# Changes to a minibinder against an Acinetobacter DUF4468 protein

The target was a DUF4468 domain-containing protein from Acinetobacter.

Target sequence: MKKIILGCLISLTVSSAFAERFHAEDYSKVLENLSGDKAQIFEKSKQWVAQNFNSSKDVLQYENKDQGRLIVKGTTSPKCDSQVGKLECYGYSQAHIGFTLTIDIQDHRARLLFQNMNYALHNNVPLDDPITDRLVKNRFNDVIDSFQAQESGVSDKW

Starting binder sequence: DDLDISEFSPAVQAVIRELLPILRRKFAELRASGMSHRQAAREALKEVFFYGPALVRRYNLSTDDTEIVLEEGILKLAELVKRNYGYEFTLDN

Here is the predicted structure of the unmutated complex.
Amino acid sequence: MKKIILGCLISLTVSSAFAERFHAEDYSKVLENLSGDKAQIFEKSKQWVAQNFNSSKDVLQYENKDQGRLIVKGTTSPKCDSQVGKLECYGYSQAHIGFTLTIDIQDHRARLLFQNMNYALHNNVPLDDPITDRLVKNRFNDVIDSFQAQESGVSDKW
Amino acid sequence: DDLDISEFSPAVQAVIRELLPILRRKFAELRASGMSHRQAAREALKEVFFYGPALVRRYNLSTDDTEIVLEEGILKLAELVKRNYGYEFTLDN
């Protein structure tokens, strides 16, 4: 499998050298007007990471409360939209896309930065397909919305 | 024994013929790892669906040929899987 996976994905990227090669760009969002100071947002964010990145393939790689930074390695699947057919969607949904999420926190604001998108089940080959990139960014928007909802909510009072 | 794809254009046939060894090698790998016959067939077909869009793009197929590969051609491989491995593909699987 290593030869085929590497050959197929590398060949696809090499074959794209006869046409413009696609590279997935970083995806980021700055959330403004969040409730709380840096320390409060950091604690909510750490809780959110624990609740949403709890699969065996998800890893909290770094946390620093003073700097207001969390780094998470995660995996997700593309989210189809109306531009893809049903069988085509089934195909895209078989992708497991790995990424690194950096959450940078300040008083009343945070930035979510998604980087290093790769095919997690195919030797971590870099994401090289523009349609898969669009569909995984649809999923990242849901992740960002989930984070924003957590930061706005009063879910954990005792 | 074989895959009957003669009704498709040469471009569509080329993509399907490249998907066939992907299917066979994945099935053999999973069987060697101890996976049941039915489960290995299911997972091997998922691998085919995964590579379909990438190969269509690599071959720079027309819009019509792309649709044929993704909506009809891959189903010929699903028929082969049913005949040879006893697994019937549906979108609910």

All structures and outcomes here were predicted by computer, and none was confirmed by experiment.

## Candidate 1: F50L

F50, in the binder's second helix, lay against target Q94, A95, Y119 and H122 and was changed to leucine. The call for F50L was that predicted binding went sharply down.

The model could not place the variant reliably on the target. Leucine is hydrophobic but lacks the broad, flat ring, and in this setting it may have covered too little of the patch. The starting design was retained.

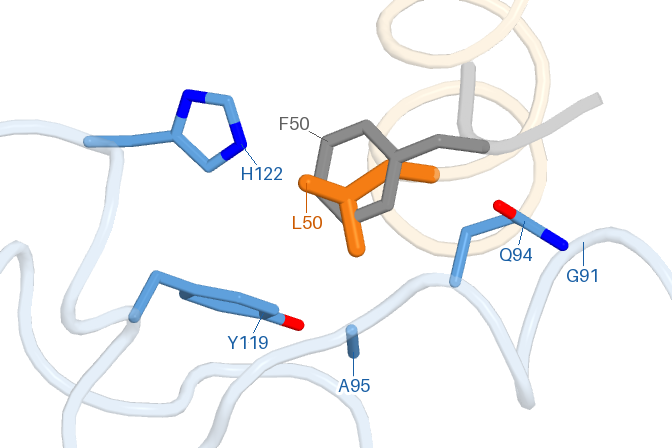
F50L, with the old side chain in gray, the new one in orange, and target G91, Q94, A95, Y119 and H122 in blue. Here and below, any dashes link polar atoms that lie close in one sampled model; the text counts only contacts that most of the models share.

## Candidate 2: R57L

Binder R57, farther along helix 2, rested against target D129 and formed a salt bridge with it. From what the model said, changing it to leucine likely diminished binding by a wide margin.

No dependable bound arrangement emerged. Leucine has neither the charge nor the reach of arginine, and either loss could have mattered. The change was dropped.

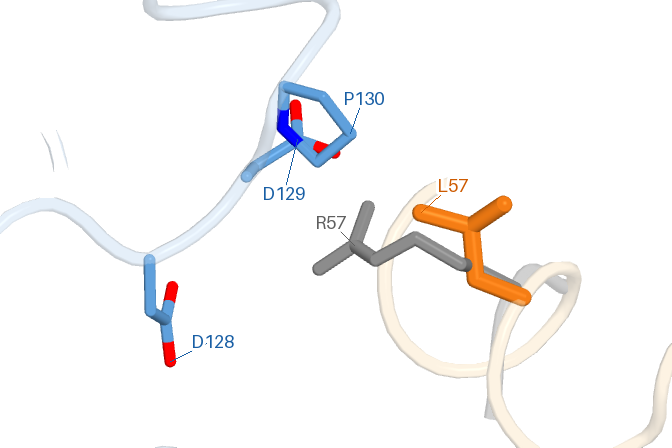
R57L laid onto the earlier design's pose, near target D128, D129 and P130.

## Candidate 3: R58L and L91A

Binder R58 in helix 2 had no consistent partner on the target, while L91, in a binder loop, touched target K86, L87 and Y90. Together, R58L and L91A were predicted to weaken binding greatly.

The binder's placement became uncertain. Trimming L91 to alanine plausibly removed useful hydrophobic contact, but neither change was tried alone, so the loss could not be assigned. Neither was kept.

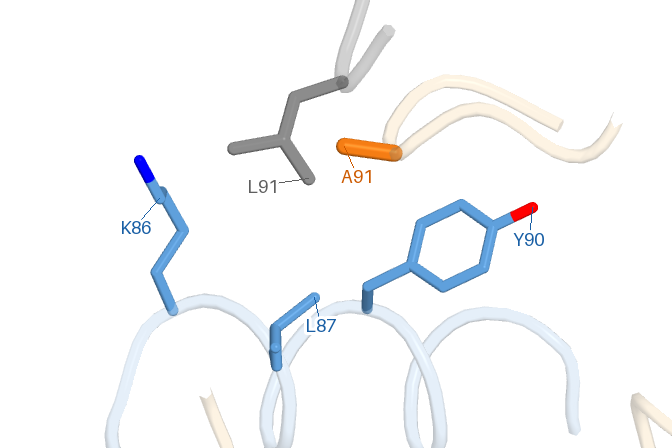
L91A beside target K86, L87 and Y90.

## Candidate 4: E29Y

E29, in the binder's first helix, made no lasting contact with the target. For E29Y, the computed call was weakened binding relative to the best design so far.

The tyrosine did not engage the target either, so the contacts did not explain the result. E29 stayed.

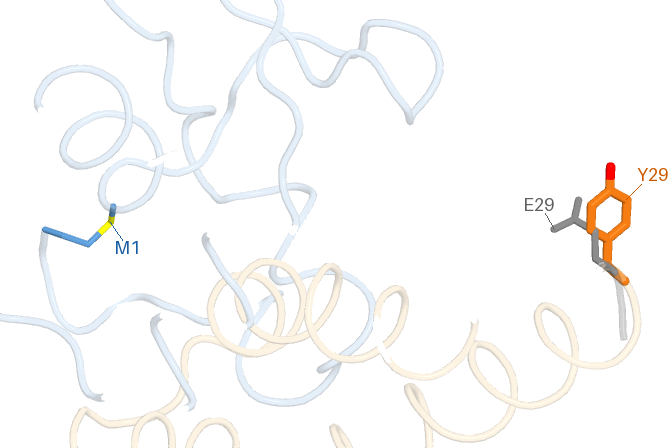
E29Y, shown with target M1.

## Candidate 5: F50Y

This change added a hydroxyl to the ring of binder F50, which met target Q94, A95, Y119 and H122. The F50Y variant was predicted to bind far less tightly than the best design so far.

The model gave no trustworthy complex. A buried hydroxyl needs both room and a hydrogen-bond partner, and this site may have lacked one or the other. The starting design remained the best so far.

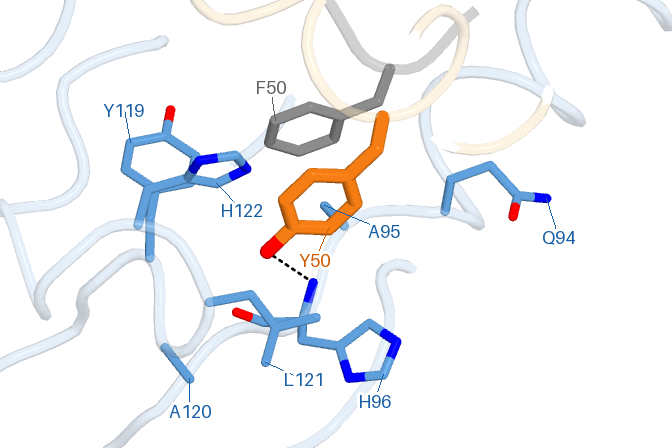
F50Y among target Q94, A95, H96, Y119 and H122.

## Candidate 6: A54L

Binder A54, a small helix 2 residue without a regular target contact, was changed to leucine. The call for A54L was that predicted binding went up.

L54 reached target D129. The longer side chain probably filled space that alanine had left open, since even a charged residue like aspartate offers carbon atoms to lean against. A54L was carried forward.

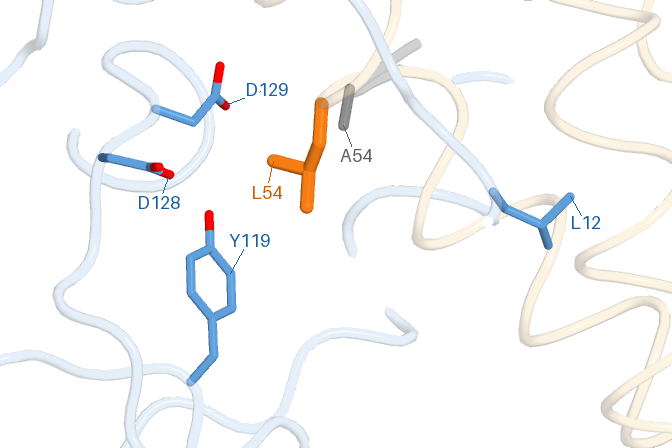
A54L with target L12, Y119, D128 and D129.

## Candidate 7: F50L

With L54 in place, leucine again replaced binder F50, whose ring still touched target Q94, A95, Y119 and H122. According to the model, F50L likely diminished binding compared with the best design so far.

L50 touched only A95 of that patch. The binder shifted, and its E47 settled against target H122, but this apparently did not make up for the lost ring contacts. The change was not adopted.

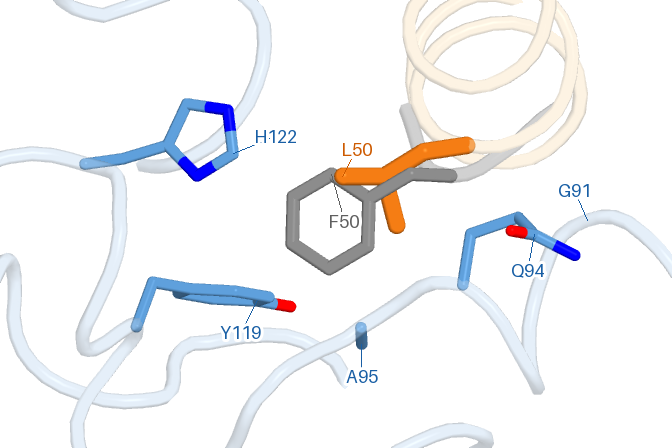
F50L near target G91, Q94, A95, Y119 and H122.

## Candidate 8: F50M

Flexible methionine took the place of binder F50 against target Q94, A95, Y119 and H122. F50M in the A54L binder was predicted to weaken binding to the target.

M50 held on to Q94, A95 and H122 but missed Y119, while binder E47 again gained close contact with target H122. Methionine had reach, but probably filled the site less well than a rigid ring. The design with A54L alone remained the best so far.

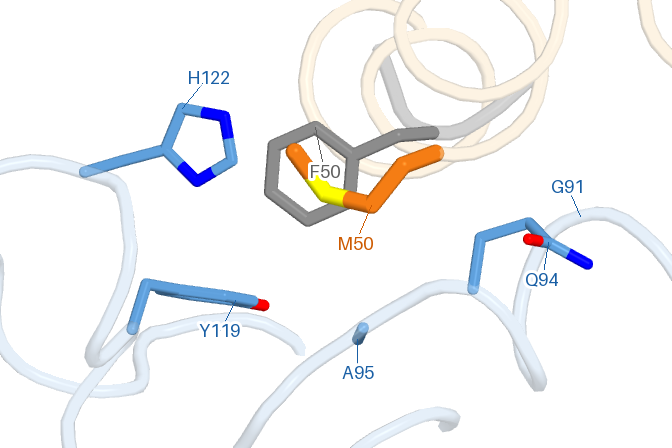
F50M alongside target G91, Q94, A95, Y119 and H122.

## Candidate 9: F50L and P53V

Two residues in binder helix 2 changed: F50, which met target Q94, A95, Y119 and H122, and P53, which met target Y92. For F50L with P53V, the computed call was improved binding relative to the best design so far.

The binder moved, with L50 touching target Q94 and A95, and V53 spanning target E88, G91 and Y92. Binder E47 came to rest against target H122. Meanwhile, binder R57 lost its salt bridge to target D129, and binder L75 parted from target L87.

This candidate differed from candidate 7 only by P53V, so valine made the difference when leucine occupied position 50. It may have helped through its wider contact, or by restoring the helical backbone hydrogen bond that proline cannot donate. P53V was not tried with F50, leaving any benefit of L50 itself unknown. Both changes were carried forward.

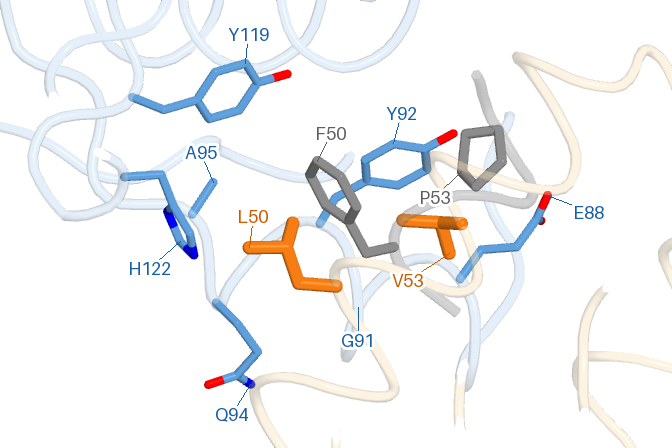
F50L and P53V with target E88, G91, Y92, Q94, A95, Y119 and H122.

## Candidate 10: R57M

Binder R57, which now lay against target I131, was changed to methionine. The call for R57M was that predicted binding fell steeply.

No reliable placement was found, although methionine would ordinarily suit an isoleucine neighbor. Together with R57L, this suggested that arginine's length or its charge near target D129 mattered even without a direct salt bridge. R57 was retained.

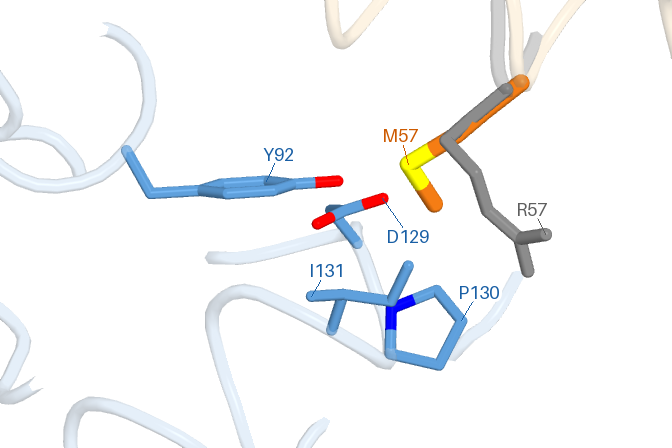
R57M laid onto the earlier design's pose, near target Y92, D129, P130 and I131.

## Candidate 11: L70I

L70, in the binder's third helix, touched target E88 and was changed to its isomer, isoleucine. L70I was predicted to strengthen binding to the target.

I70 kept the contact with target E88 and added target L87. Moving the branch closer to the backbone probably gave a better fit to this target helix without adding bulk. L70I joined the best design so far.

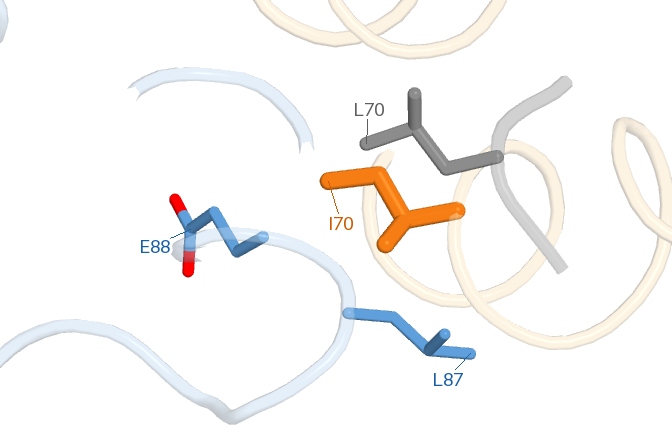
L70I next to target L87 and E88.

## Candidate 12: F49L

Binder F49 in helix 2 sat against target L87 and Y90. The F49L variant was predicted to bind much less tightly than the best design so far.

The modelled complex was too uncertain to read for contacts. A phenyl ring suits neighboring leucine and tyrosine side chains, and the smaller replacement likely could not bridge them as well. F49 stayed.

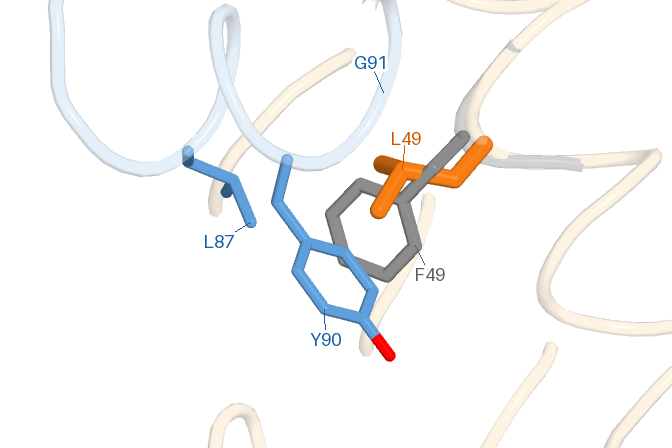
F49L facing target L87, Y90 and G91.

## Candidate 13: E71Y and E88K

Binder E71 in helix 3 only grazed target L87, and the binder's own E88, in a loop, had no persistent target contact. From what the model said, E71Y with E88K likely diminished binding.

Y71 lay against target L87 and hydrogen-bonded to the backbone of target K86, while binder K88 remained unengaged and the binder shifted. The new contacts did not explain the decline. The shift or the charge reversal might have outweighed them, but the two changes were not separated. Both were dropped.

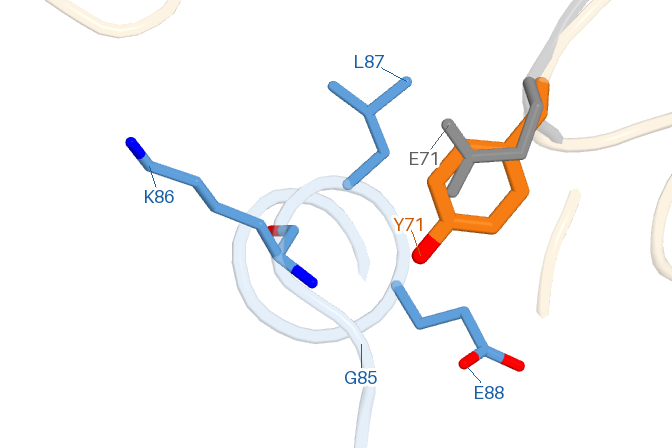
E71Y near target G85, K86, L87 and E88.

## Candidate 14: F49M

Methionine replaced binder F49, whose ring contacted target L87 and Y90. For F49M, the computed call was greatly weakened binding relative to the best design so far.

M49 kept Y90 but lost L87. As with F49L, hydrophobic character alone seemed insufficient, which pointed to a need for the ring's size and shape. The change was set aside.

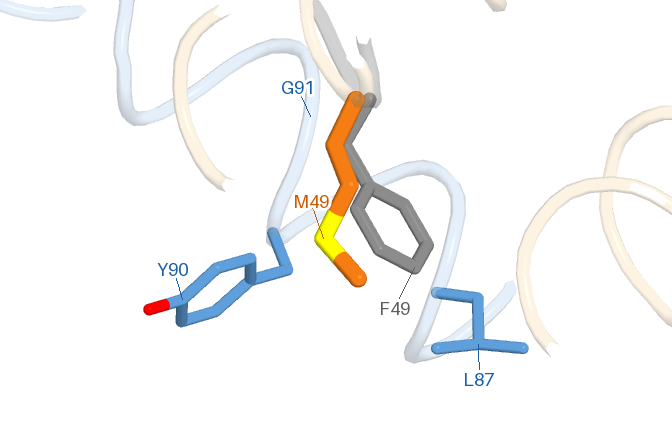
F49M with target L87, Y90 and G91.

## Candidate 15: L50H and R58V

In binder helix 2, L50 touched target Q94 and A95, while R58 just brushed target L6, S11 and T13. The variant with L50H and R58V was predicted to bind far less tightly than the best design so far.

H50 kept Q94 and A95 and added target Y119, V58 made no sustained contact, and binder E47 lost its hydrogen bond to target H122. A polar ring may have suited position 50 poorly, as F50Y had suggested. However, both candidates that replaced R58 fared badly, so neither change could be singled out. Neither was kept.

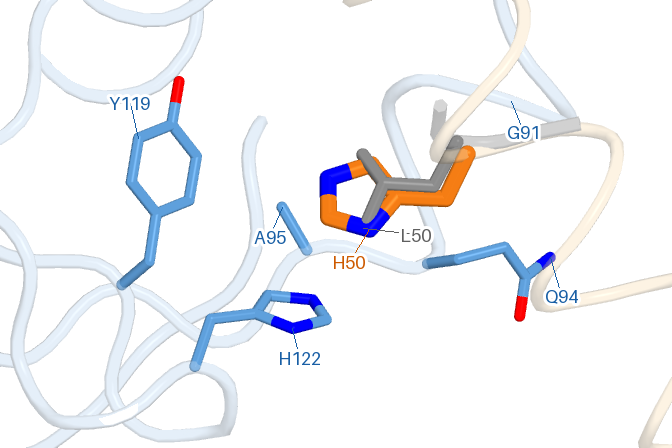
L50H among target G91, Q94, A95, Y119 and H122.

## The final design

The best design overall was candidate 11, carrying F50L, P53V, A54L and L70I. It was predicted to bind far better than the starting design, and its interface was modelled with confidence.

Final binder sequence: DDLDISEFSPAVQAVIRELLPILRRKFAELRASGMSHRQAAREALKEVFLYGVLLVRRYNLSTDDTEIVIEEGILKLAELVKRNYGYEFTLDN

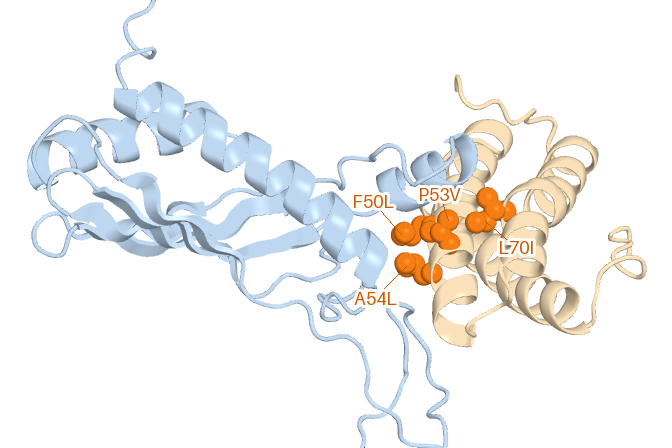
The whole final complex, with the target in pale blue, the binder in pale orange, and the side chains that differ from the start as orange spheres.

## What this target wanted from a binder

The predictions favored hydrophobic cover for the target's helical stretch from K86 to Q94. Binder F49 and F89 met target L87 and Y90, binder L91 met those and K86, and binder I70 met target L87 and E88. Phenylalanine was strongly preferred at position 49, and isoleucine did better than leucine at 70.

Along binder helix 2, the favored combination had leucine at 50 against target Q94 and A95, valine at 53 against E88, G91 and Y92, leucine at 54 against Y119 and D129, and arginine at 57 against I131. Position 50 depended on its neighbor: phenylalanine did best with P53, and leucine was part of a gain only with V53. Binder K46 on target Q94, and binder E47 and Y51 on target H122, completed the interface, although these, like F89, were never varied.

The predictions argued against giving up the ring at binder position 49, swapping R57 for a hydrophobic residue, placing tyrosine at 50 and, for no evident reason, E29Y. L50H, L91A, E71Y, E88K and replacements of R58 also warranted caution, though each was seen only in a pair.